# Building a nanobody interface on an isomerase helix and its neighbouring loop

## The target and its site

The target is a 2-hydroxychromene-2-carboxylate isomerase from an unclassified Anderseniella bacterium, and the sequence shown may be only one domain of it. Enzymes of this family are known from the bacterial breakdown of naphthalene.

Target sequence: MTSSELEFWFDFASPYAYVSAGRLEDWMNSAGINVRWMPFLLGPVFQKHGWSTSPFNLYPLKGRYMWRDVERLCKRHNLDFNPPDEFPQHVLLATRVAMVGRDEDWLPAFCGRVFHKEFGLGQDISGKQTVLDVLEGLVDNPASWVKHAVTANNKKALVERGVEAEQKGIFGAPTFITPDGELFWGDDRLEQAIEWVMRRR

The site has two main parts. One is a helix whose exposed residues include R64, W67, R68, E71, R72, C74 and K75, so it is mostly basic, with one acidic residue, E71, in the middle. The other is a loop running from L79 to E86, which offers a hydrophobic residue (F81), a polar one (N82), two prolines (P83 and P84) and acidic residues (D80, D85 and E86). G120, L121 and G122 lie at the edge.

The binder is a nanobody, a single antibody domain that reaches its target mainly through three loops, CDR1, CDR2 and CDR3. Its residues are numbered sequentially along the chain, not by an antibody scheme.

Starting binder sequence: EVQLVESGGGLVQAGGSLRLSCAASGSTLNPLIRRWYRQAPGKQRELVASISLLGITGYVDSVKGRFTISRDNAENTLYLQMNSLKPEDTAVYYCWDNYGLTKESQYWGQGTQVTVSS

Here is the predicted structure of the unmutated complex.
């Protein structure tokens, strides 16, 4: 049996991924499960399905419902909730930094801070300065990490991450993939994904 | 058509208190998010406080512990209780509502002046 991490596939534009990101640490600590954070861009996946924007914007009544649902989840899990007035945000730079940092110990903290600025504080995360500010205190040289994030090699790695997502059948975020390849889509499936892993240890 | 009308501004001495109100009309729905912004002379508009439909609040650091945002969903009214006021709190205060968290579903009030004298 392969030593196993639960894969947490996320897009910074996903409000439900914010909920999952904000509550994963409790499960990692209590269940003793390692989580691998898997940044990807959901936009290309949407385009292949003929969607021009986030599901939150495609159907206004469902969009209002989904935001209410996110609010209820934030209340339940004691997470801040102040979504941005421009949604979805441009998340490319933040995602590239998460991708270049994909094997680094600081990655969960970086992602949690980006999500919190976006959906907890209602801040614009699209800019370079916001990403530098998040990296401050997490890494020795934030500018160097941003520079490496925009290299051709890292841009290619992020594109390849999107191909991997498609090959695994990922169509939304958050998605949890267990070590034996079982796919759980949505924050409301996090507990089931954790139970799946625990029962197969 | 949604309309937002602020009230309760005025002149107050440093250390004093004011209570701002924002009455909303023109919709049978409650806004998903309500906020207070402020704009001091020569400054950009800044977020002061936010509150969700279920009462999740947020504040800019400079007002934490001094300001309290609240909403009365039955009366569709937003409040900002401002205590321990400082001269740097002097600004025009605006309420902001968003019904669907899109650009098309957000609305602004015209603002109310708060002036804090030393």
């Amino acid at each position: 049996m392969t030593s196993s991490e639960l894969e947490f596939w996320f897009d910074f534009a996903s409000p439900y991924a914010y909920v999952s990101a904000g509550r994963l640490e409790d499960w990692m600590n209590s269940a003793g499960i390692n989580v691998r954070w898997m940044p990807f861009l959901l936009g290309p996946v949407f385009q292949k399905h003929g969607w021009s924007t986030s599901p939150f914007n495609l159907y206004p009544l469902k969009g209002r419902y989904m935001w209410r649902d996110v609010e209820r989840l934030c209340k339940r899990h004691n997470l801040d909730f102040n979504p941005p007035d421009e949604f979805p945000q441009h998340v490319l730079l933040a995602t590239r930094v998460a991708m270049v940092g994909r094997d680094e110990d600081w990655l969960p903290a970086f992602c949690g801070r980006v999500f919190h600025k976006e959906f907890g504080l209602g801040q614009d995360i699209s800019g370079k300065q916001t990403v530098l500010d998040v990296l401050e205190g997490l890494v020795d040289n934030p500018a160097s990490w941003v520079k490496h994030a925009v290299t051709a090699n890292n841009k290619k790695a992020l594109v390849e991450r999107g191909v991997e997502a498609e090959q695994k059948g990922i169509f939304g975020a958050p998605t949890f993939i267990t070590p034996d390849g079982e796919l759980f889509w949505g924050d409301d499936r996090l507990e089931q994904a954790i139970e799946w892993v625990m029962r197969r240890r | 058509e949604v309309q937002l009308v602020e009230s309760g501004g005025g002149l107050v001495q440093a250390g004093g208190s004011l209570r701002l109100s924002c009455a909303a009309s023109g919709s049978t729905l409650n806004p998903l998010i309500r906020r207070w912004y402020r704009q001091a002379p020569g400054k950009q508009r800044e977020l002061v406080a936010s509150i969700s439909l279920l009462g999740i609040t947020g504040y800019v650091d400079s007002v934490k512990g001094r300001f309290t945002i609240s909403r009365d969903n039955a009366e569709n009214t937003l409040y900002l209780q401002m205590n321990s006021l400082k001269p740097e709190d002097t600004a025009v205060y605006y309420c902001w509502d968003n019904y669907g968290l899109t650009k098309e579903s957000q609305y602004w009030g015209q603002g109310t002046q708060v002036t804090v004298s030393s």

In the starting model, CDR1 and CDR2 cover the helix, with binder L32 against target R64 and R68, and binder L53 and L54 near E71. Binder R35 and S50 reach N82 on the loop, and binder I56 fills a hydrophobic spot around C74 and F81. From CDR3, binder L101 sits against W67 and P83, while K103 pairs with E86. The structures and the binding outcomes below are all computer predictions; nothing here has been measured.

## The CDR2 tip on the helix

The first variant makes one swap at the tip of CDR2, L54->K. Measured against the best design so far, which is still the starting one, it is predicted to underperform by a large margin, so L54 stays. In the starting model, L54 lies against target E71 and R72, and its backbone hydrogen-bonds to E71 and K75. With K54, the prediction no longer places the binder confidently. A likely reason is charge: lysine brings a positive group close to R72 and K75, which are positive too.

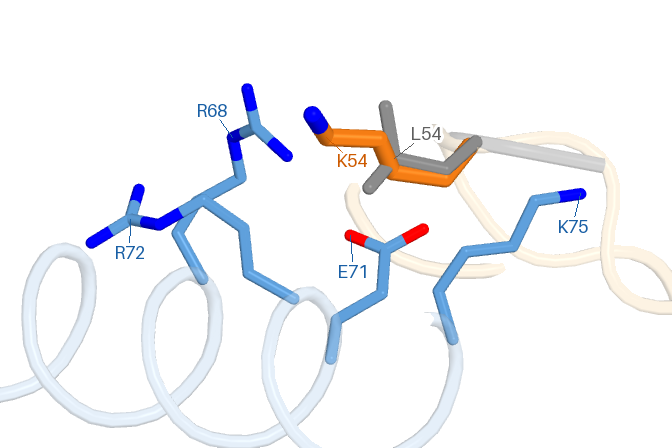
The L54->K swap near target R68, E71, R72 and K75, with the old side chain in gray, the new one in orange and the target in blue; the variant is laid onto the earlier design's pose. Throughout, dashed lines are the polar contacts of just the one model drawn; some don't hold up in repeat predictions, and the text doesn't count them.

Next door, the second variant swaps L53->F. Assuming the binder acquires this change, its complex with the target is predicted to be more stable, and F53 becomes part of the best design so far. The residue's own contacts keep their description: the side chain still rests against target R68, and the backbone still hydrogen-bonds to E71. Elsewhere, binder L32 now touches W67, R35 forms a salt bridge with D85, and the N98 side chain hydrogen-bonds to the backbone of D85. The larger, aromatic phenylalanine probably covers R68 more fully than leucine does.

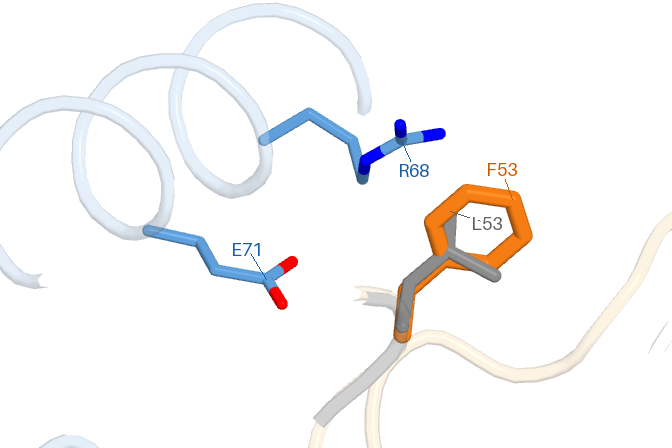
The L53->F swap beside target R68 and E71.

## CDR1 and the floor of CDR2

The next variant pairs a CDR1 swap with a CDR2 swap, L29->D/S52->Y. Computationally, this binder compares very unfavorably with the best design so far, and neither swap is kept. Before the change, S52 hydrogen-bonds to target E71 and nestles between E71 and F81; L29 had lain against R64 in the starting model. Afterwards, neither new residue has a reliable place. Aspartate's negative charge should suit R64, so the bulk of tyrosine in serine's small space is the likelier problem, though the pair does not separate the two.

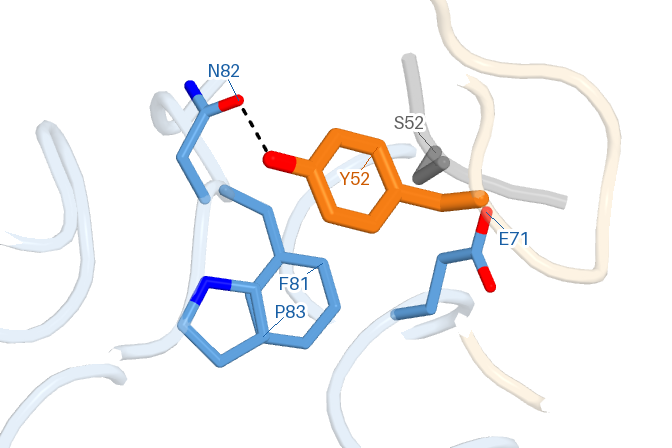
The S52->Y swap near target E71, F81, N82 and P83.

The following variant, R35->K/I56->V, trades two residues for close relatives. According to the prediction, it binds the target worse than the best design so far, which therefore keeps R35 and I56. R35 makes a salt bridge with target D85 and hydrogen bonds to N82 and to the backbone of P83; K35 keeps only the salt bridge. I56 fits against C74, K75, D80 and F81, whereas V56 only grazes E71 and F81. Nearby, S50 loses its hydrogen bond to N82, S52 its packing against E71, and the L54 backbone its bond to K75. Both replacements plausibly keep the right character but offer less of it: fewer hydrogen-bonding groups in one case, less hydrophobic surface in the other.

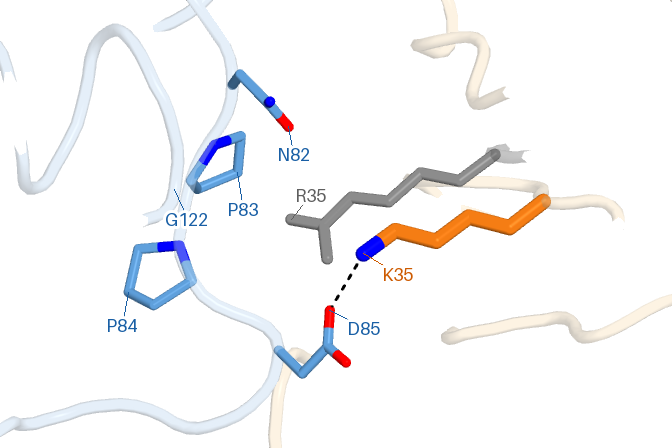
The R35->K swap near target N82, P83, P84, D85 and G122.

## The centre of the interface and its CDR3 edge

Now CDR1 and CDR3 change together, in I33->L/G100->N. This variant is predicted to gain affinity, and both swaps join the best design so far. I33 had lain against target F81 and P83; L33 makes only light contact with F81, N82 and P83. G100 merely brushed W67, while N100 hydrogen-bonds to R64. The model also shows binder Y37 bonding to D85 and K103 paired with E86, but it loses the contacts of L29 with R64, L32 with W67 and W96 with D85. The clearest local gain is at position 100, where asparagine has a polar side chain to offer an arginine and glycine has none. Still, the swaps arrive together, so the credit is shared.

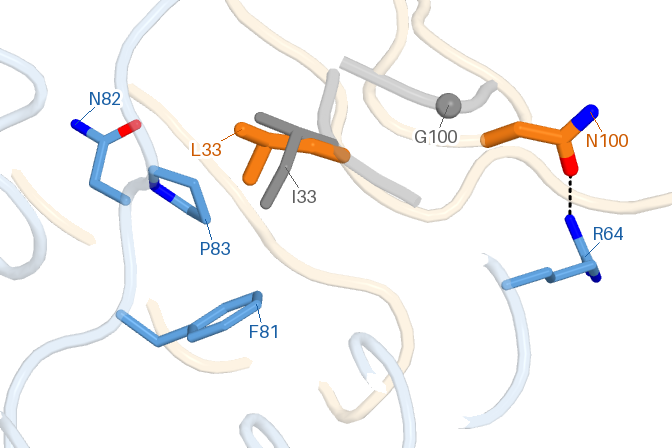
The I33->L and G100->N swaps near target R64, F81, N82 and P83.

The next variant, L29->E/S50->H, again touches CDR1 and CDR2. Set against the best design so far, it is predicted to outperform it, and it takes over that role. L29 had no lasting contact by this stage, while E29 forms a salt bridge with target R64. S50 had hydrogen-bonded to N82; H50 instead lies against N82, and binder L33 now does so as well. Y37 loses its bond to D85. Opposite charges give E29 a plain reason to suit R64, but this variant cannot show how much H50 contributes.

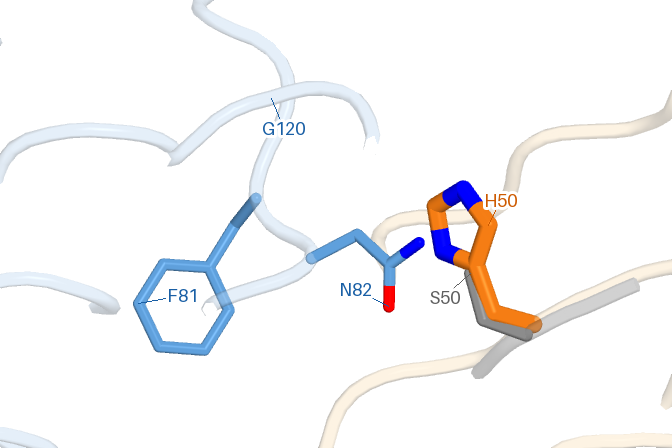
The S50->H swap near target F81, N82 and G120.

Position 50 changes again, this time with a CDR3 residue, in H50->L/K103->R. With both swaps in place, the complex is predicted to be far less stable, so H50 and K103 remain. H50 had rested against target N82, and K103 had paired with E86 and lain along it. The new model gives neither replacement a dependable position. Arginine keeps the positive charge that E86 calls for, so leucine's lack of polarity beside N82 is the easier suspect, but the two are not separated here.

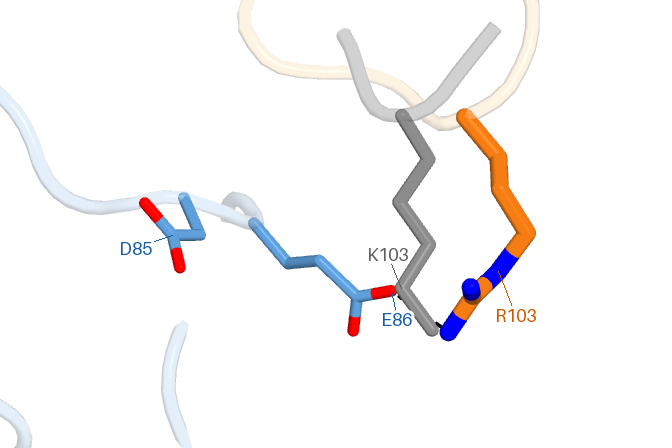
The K103->R swap near target D85 and E86.

## The CDR2 tip and the CDR3 tip

Back at CDR2, the next variant carries F53->H/L54->E. Computationally, it binds about as well as the best design so far, which stays unchanged. H53 reproduces the contacts of F53 with target R68 and E71. E54 keeps the backbone bonds to E71 and K75 and adds a salt bridge with R68, though it gives up L54's contact with R72. One plausible reading is that the attraction to R68 is offset by having a second negative charge close to E71.

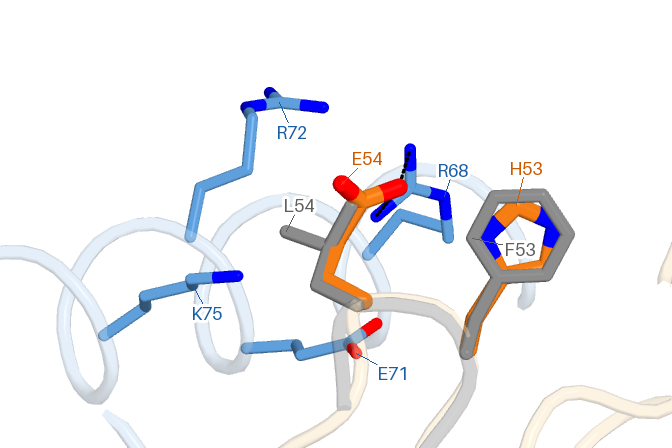
The F53->H and L54->E swaps near target R68, E71, R72 and K75.

In CDR3, the next variant shortens two neighbours, N100->S/L101->S. The prediction has it binding the target far worse than the best design so far, and N100 and L101 are retained. S100 loses the hydrogen bond that N100 made to target R64. L101 had covered W67 and P83; S101 touches W67 and F87 instead. The whole binder shifts, and both the E29 salt bridge with R64 and the contacts of L32 with R64 and R68 disappear. Serine is smaller than either residue it replaces, and far less hydrophobic than leucine, which probably weakens the hold of this loop.

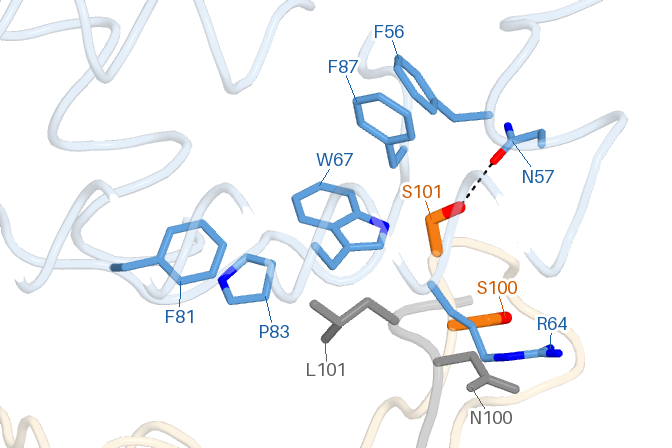
The N100->S and L101->S swaps near target F56, N57, R64, W67, F81, P83 and F87.

## The loop from N82 to E86

A single swap, H50->F, now tests position 50 by itself. The variant is predicted to lose affinity, and H50 stays. F50 still lies against target N82, as H50 did, so the local contact does not explain the result. The one listed loss is the hydrogen bond between binder N100 and R64. Phenylalanine is aromatic like histidine but not polar, which may suit N82 less well.

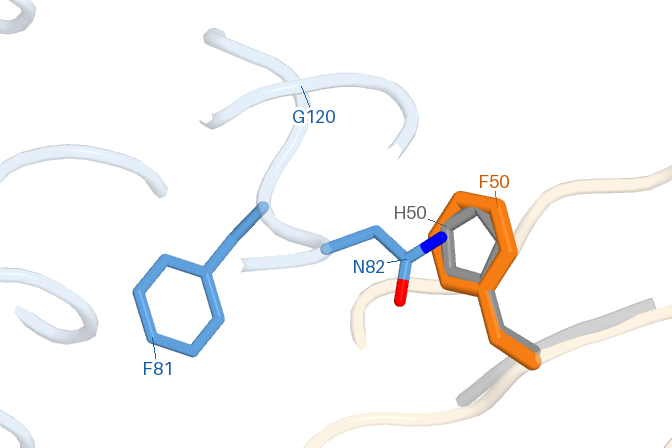
The H50->F swap near target F81, N82 and G120.

The next variant combines R35->Q/F53->K. Compared with the best design so far, it is predicted to fall far behind, and neither swap is adopted. R35 had held target N82, the backbone of P83 and D85, while F53 had covered R68 and bonded to E71 through its backbone. The model no longer places either new residue with confidence. Charge offers a reason for each, since glutamine cannot form a salt bridge with D85 and lysine sets a positive group near R68, but their shares remain unknown.

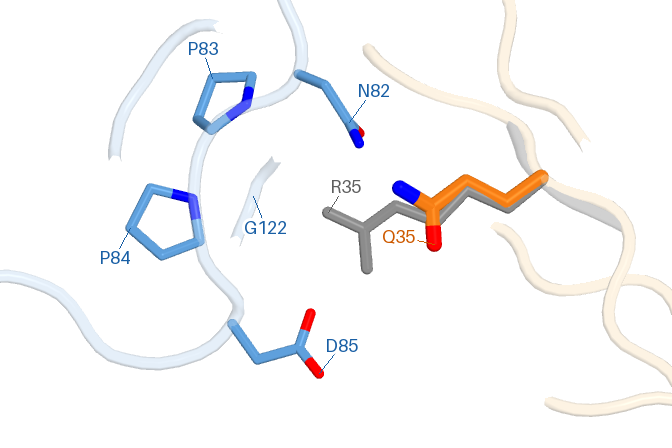
The R35->Q swap near target N82, P83, P84, D85 and G122, with the variant laid onto the earlier design's pose.

At the end of this loop, the next variant makes one CDR3 swap, K103->G. If the binder takes it on, the complex is predicted to be much less stable, so K103 holds its place. K103 lies along target E86 and forms a salt bridge with it. Glycine has no side chain to do either, and the predicted placement becomes unreliable. Because this swap stands alone, the loss can be assigned to it.

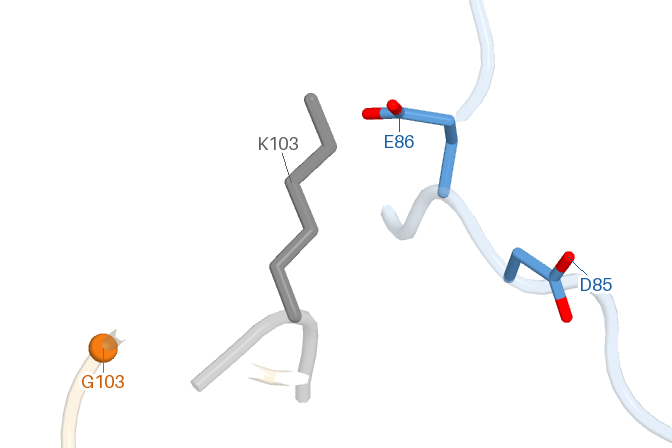
The K103->G swap near target D85 and E86, with the variant laid onto the earlier design's pose.

## The helix face from R64 to K75

The next variant places two charges over the helix, L32->E/F53->K. Computationally, it compares unfavorably with the best design so far, which keeps L32 and F53. L32 had rested against target R64 and R68; E32 instead brings a negative charge close to E71. K53 keeps the backbone bond to E71 but loses the contact with R68. Binder L33 also leaves N82, and the Y99 backbone loses its bond to R64. Repulsion between like charges is a reasonable explanation, at E71 for one swap and near R68 for the other.

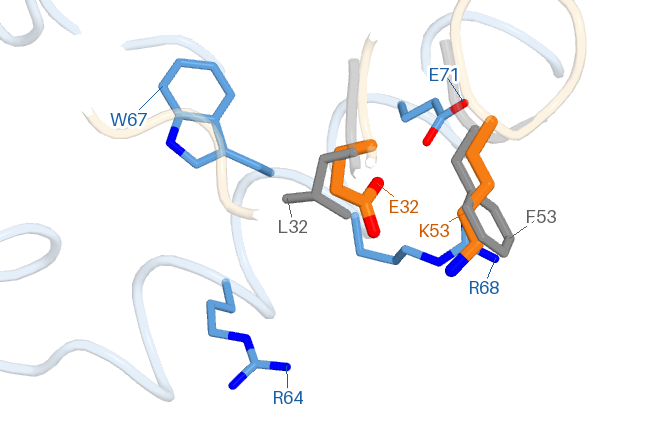
The L32->E and F53->K swaps near target R64, W67, R68 and E71.

Two more charges appear in I56->R/N100->E. According to the prediction, this variant binds the target far worse than the best design so far, and I56 and N100 are kept. I56 had filled the spot formed by target C74, K75, D80 and F81, and N100 had hydrogen-bonded to R64. Neither new residue is placed reliably. Glutamate's charge ought to suit R64, so the swap of a hydrophobic side chain for a charged one near F81 and K75 looks the more probable cause, but that is not isolated.

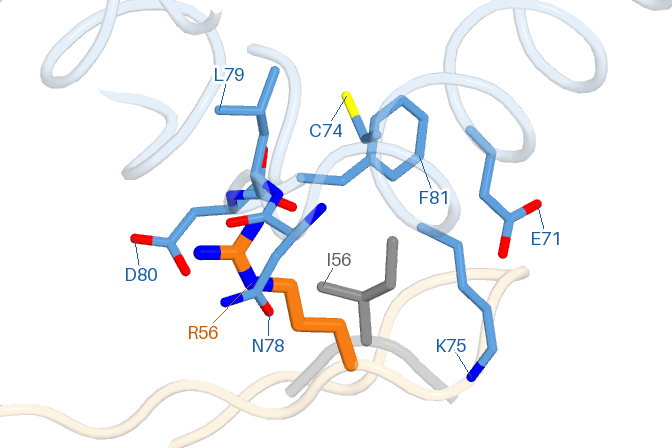
The I56->R swap near target E71, C74, K75, N78, L79, D80 and F81, with the variant laid onto the earlier design's pose.

Position 29 is then tested alone, with E29->N. This variant is predicted to lose a great deal of affinity, and E29 remains. E29 forms a salt bridge with target R64; asparagine is neutral and cannot. The model also loses its confident placement, a bigger effect than one missing salt bridge readily explains.

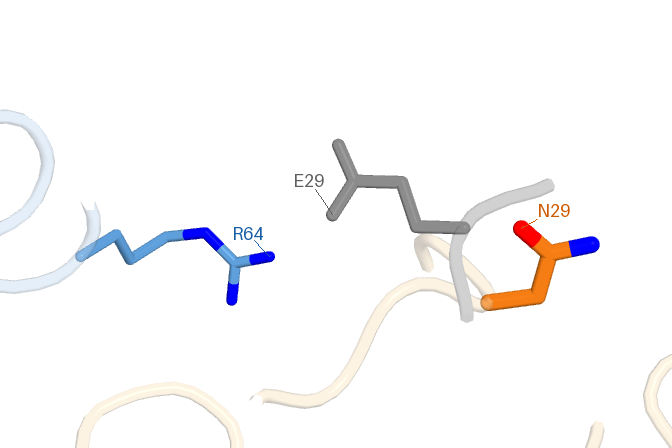
The E29->N swap beside target R64.

The next variant returns to the helix with L32->R/F53->Y. Against the best design so far, it is predicted to do far worse, and it is set aside. The R32 side chain hydrogen-bonds to the backbone of target R64 but puts its positive charge close to R68. Y53 keeps both contacts of F53. Elsewhere, E29 loses its salt bridge with R64, L33 its contact with N82, and the Y99 backbone its bond to R64. Since Y53 changes so little locally, the like charges of R32 and R68 are the likelier cause, though not a proven one.

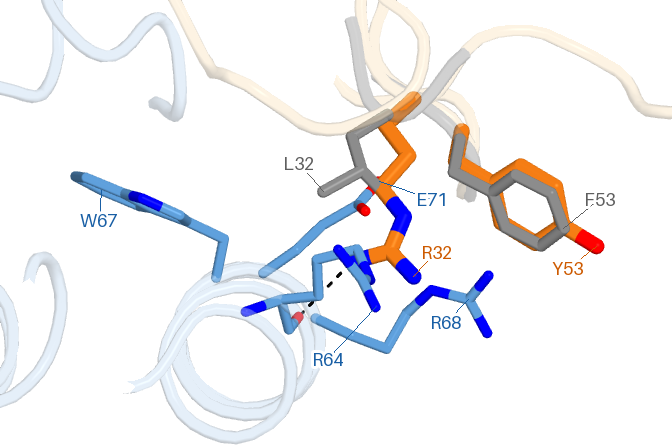
The L32->R and F53->Y swaps near target R64, W67, R68 and E71.

The last variant is a single swap, H50->L. With leucine here, the complex is predicted to be far less stable, and H50 stays. The contact with target N82 is no longer reliably modelled, perhaps because leucine offers this polar residue nothing polar in return. The result also sheds light on the earlier H50->L/K103->R pair: L50 alone is enough for a large predicted loss, so K103->R remains unjudged.

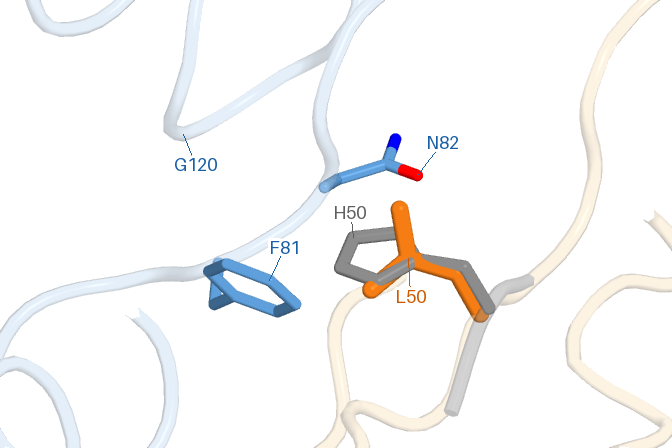
The H50->L swap near target F81, N82 and G120, with the variant laid onto the earlier design's pose.

## What this target wants from a binder

The best design overall is the one that carries L29->E, I33->L, S50->H, L53->F and G100->N, and it is predicted to bind far better than the starting binder.

Final binder sequence: EVQLVESGGGLVQAGGSLRLSCAASGSTENPLLRRWYRQAPGKQRELVAHISFLGITGYVDSVKGRFTISRDNAENTLYLQMNSLKPEDTAVYYCWDNYNLTKESQYWGQGTQVTVSS

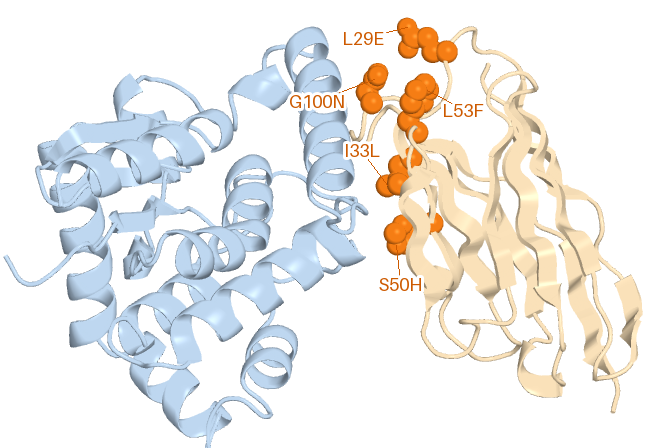
The whole final complex, with the target in pale blue, the binder in pale orange and the side chains that differ from the start as orange spheres.

On the helix, the predictions favor a negative side chain at binder position 29, facing target R64: glutamate arrives in a winning pair, and replacing it with asparagine alone is very costly. Position 32 seems to want a hydrophobic residue, since either charge there falls short, though always alongside a change at 53. Position 53 favors an aromatic: phenylalanine beats leucine on its own, histidine is tolerated together with E54, and lysine appears only in losing pairs. At position 54, lysine alone is strongly disfavored near R72 and K75, while glutamate is tolerated in its pair.

On the loop, position 50 is demanding. Histidine beside N82 is predicted to be better than phenylalanine and much better than leucine. R35 appears to matter for its several bonds to N82, P83 and D85, and K103 for its positive charge against E86; removing the K103 side chain alone is very damaging. I56 looks best left as a full-sized hydrophobic residue, and S52 as a small one, although their replacements were only tried in pairs.

In CDR3, N100 and L101 suit R64 and the W67–P83 surface respectively, again with the doubt that comes from paired swaps. Overall, the predictions favor matching each charge on the target with its opposite, keeping hydrophobic side chains against W67 and F81, and avoiding extra positive charge near R68, R72 and K75.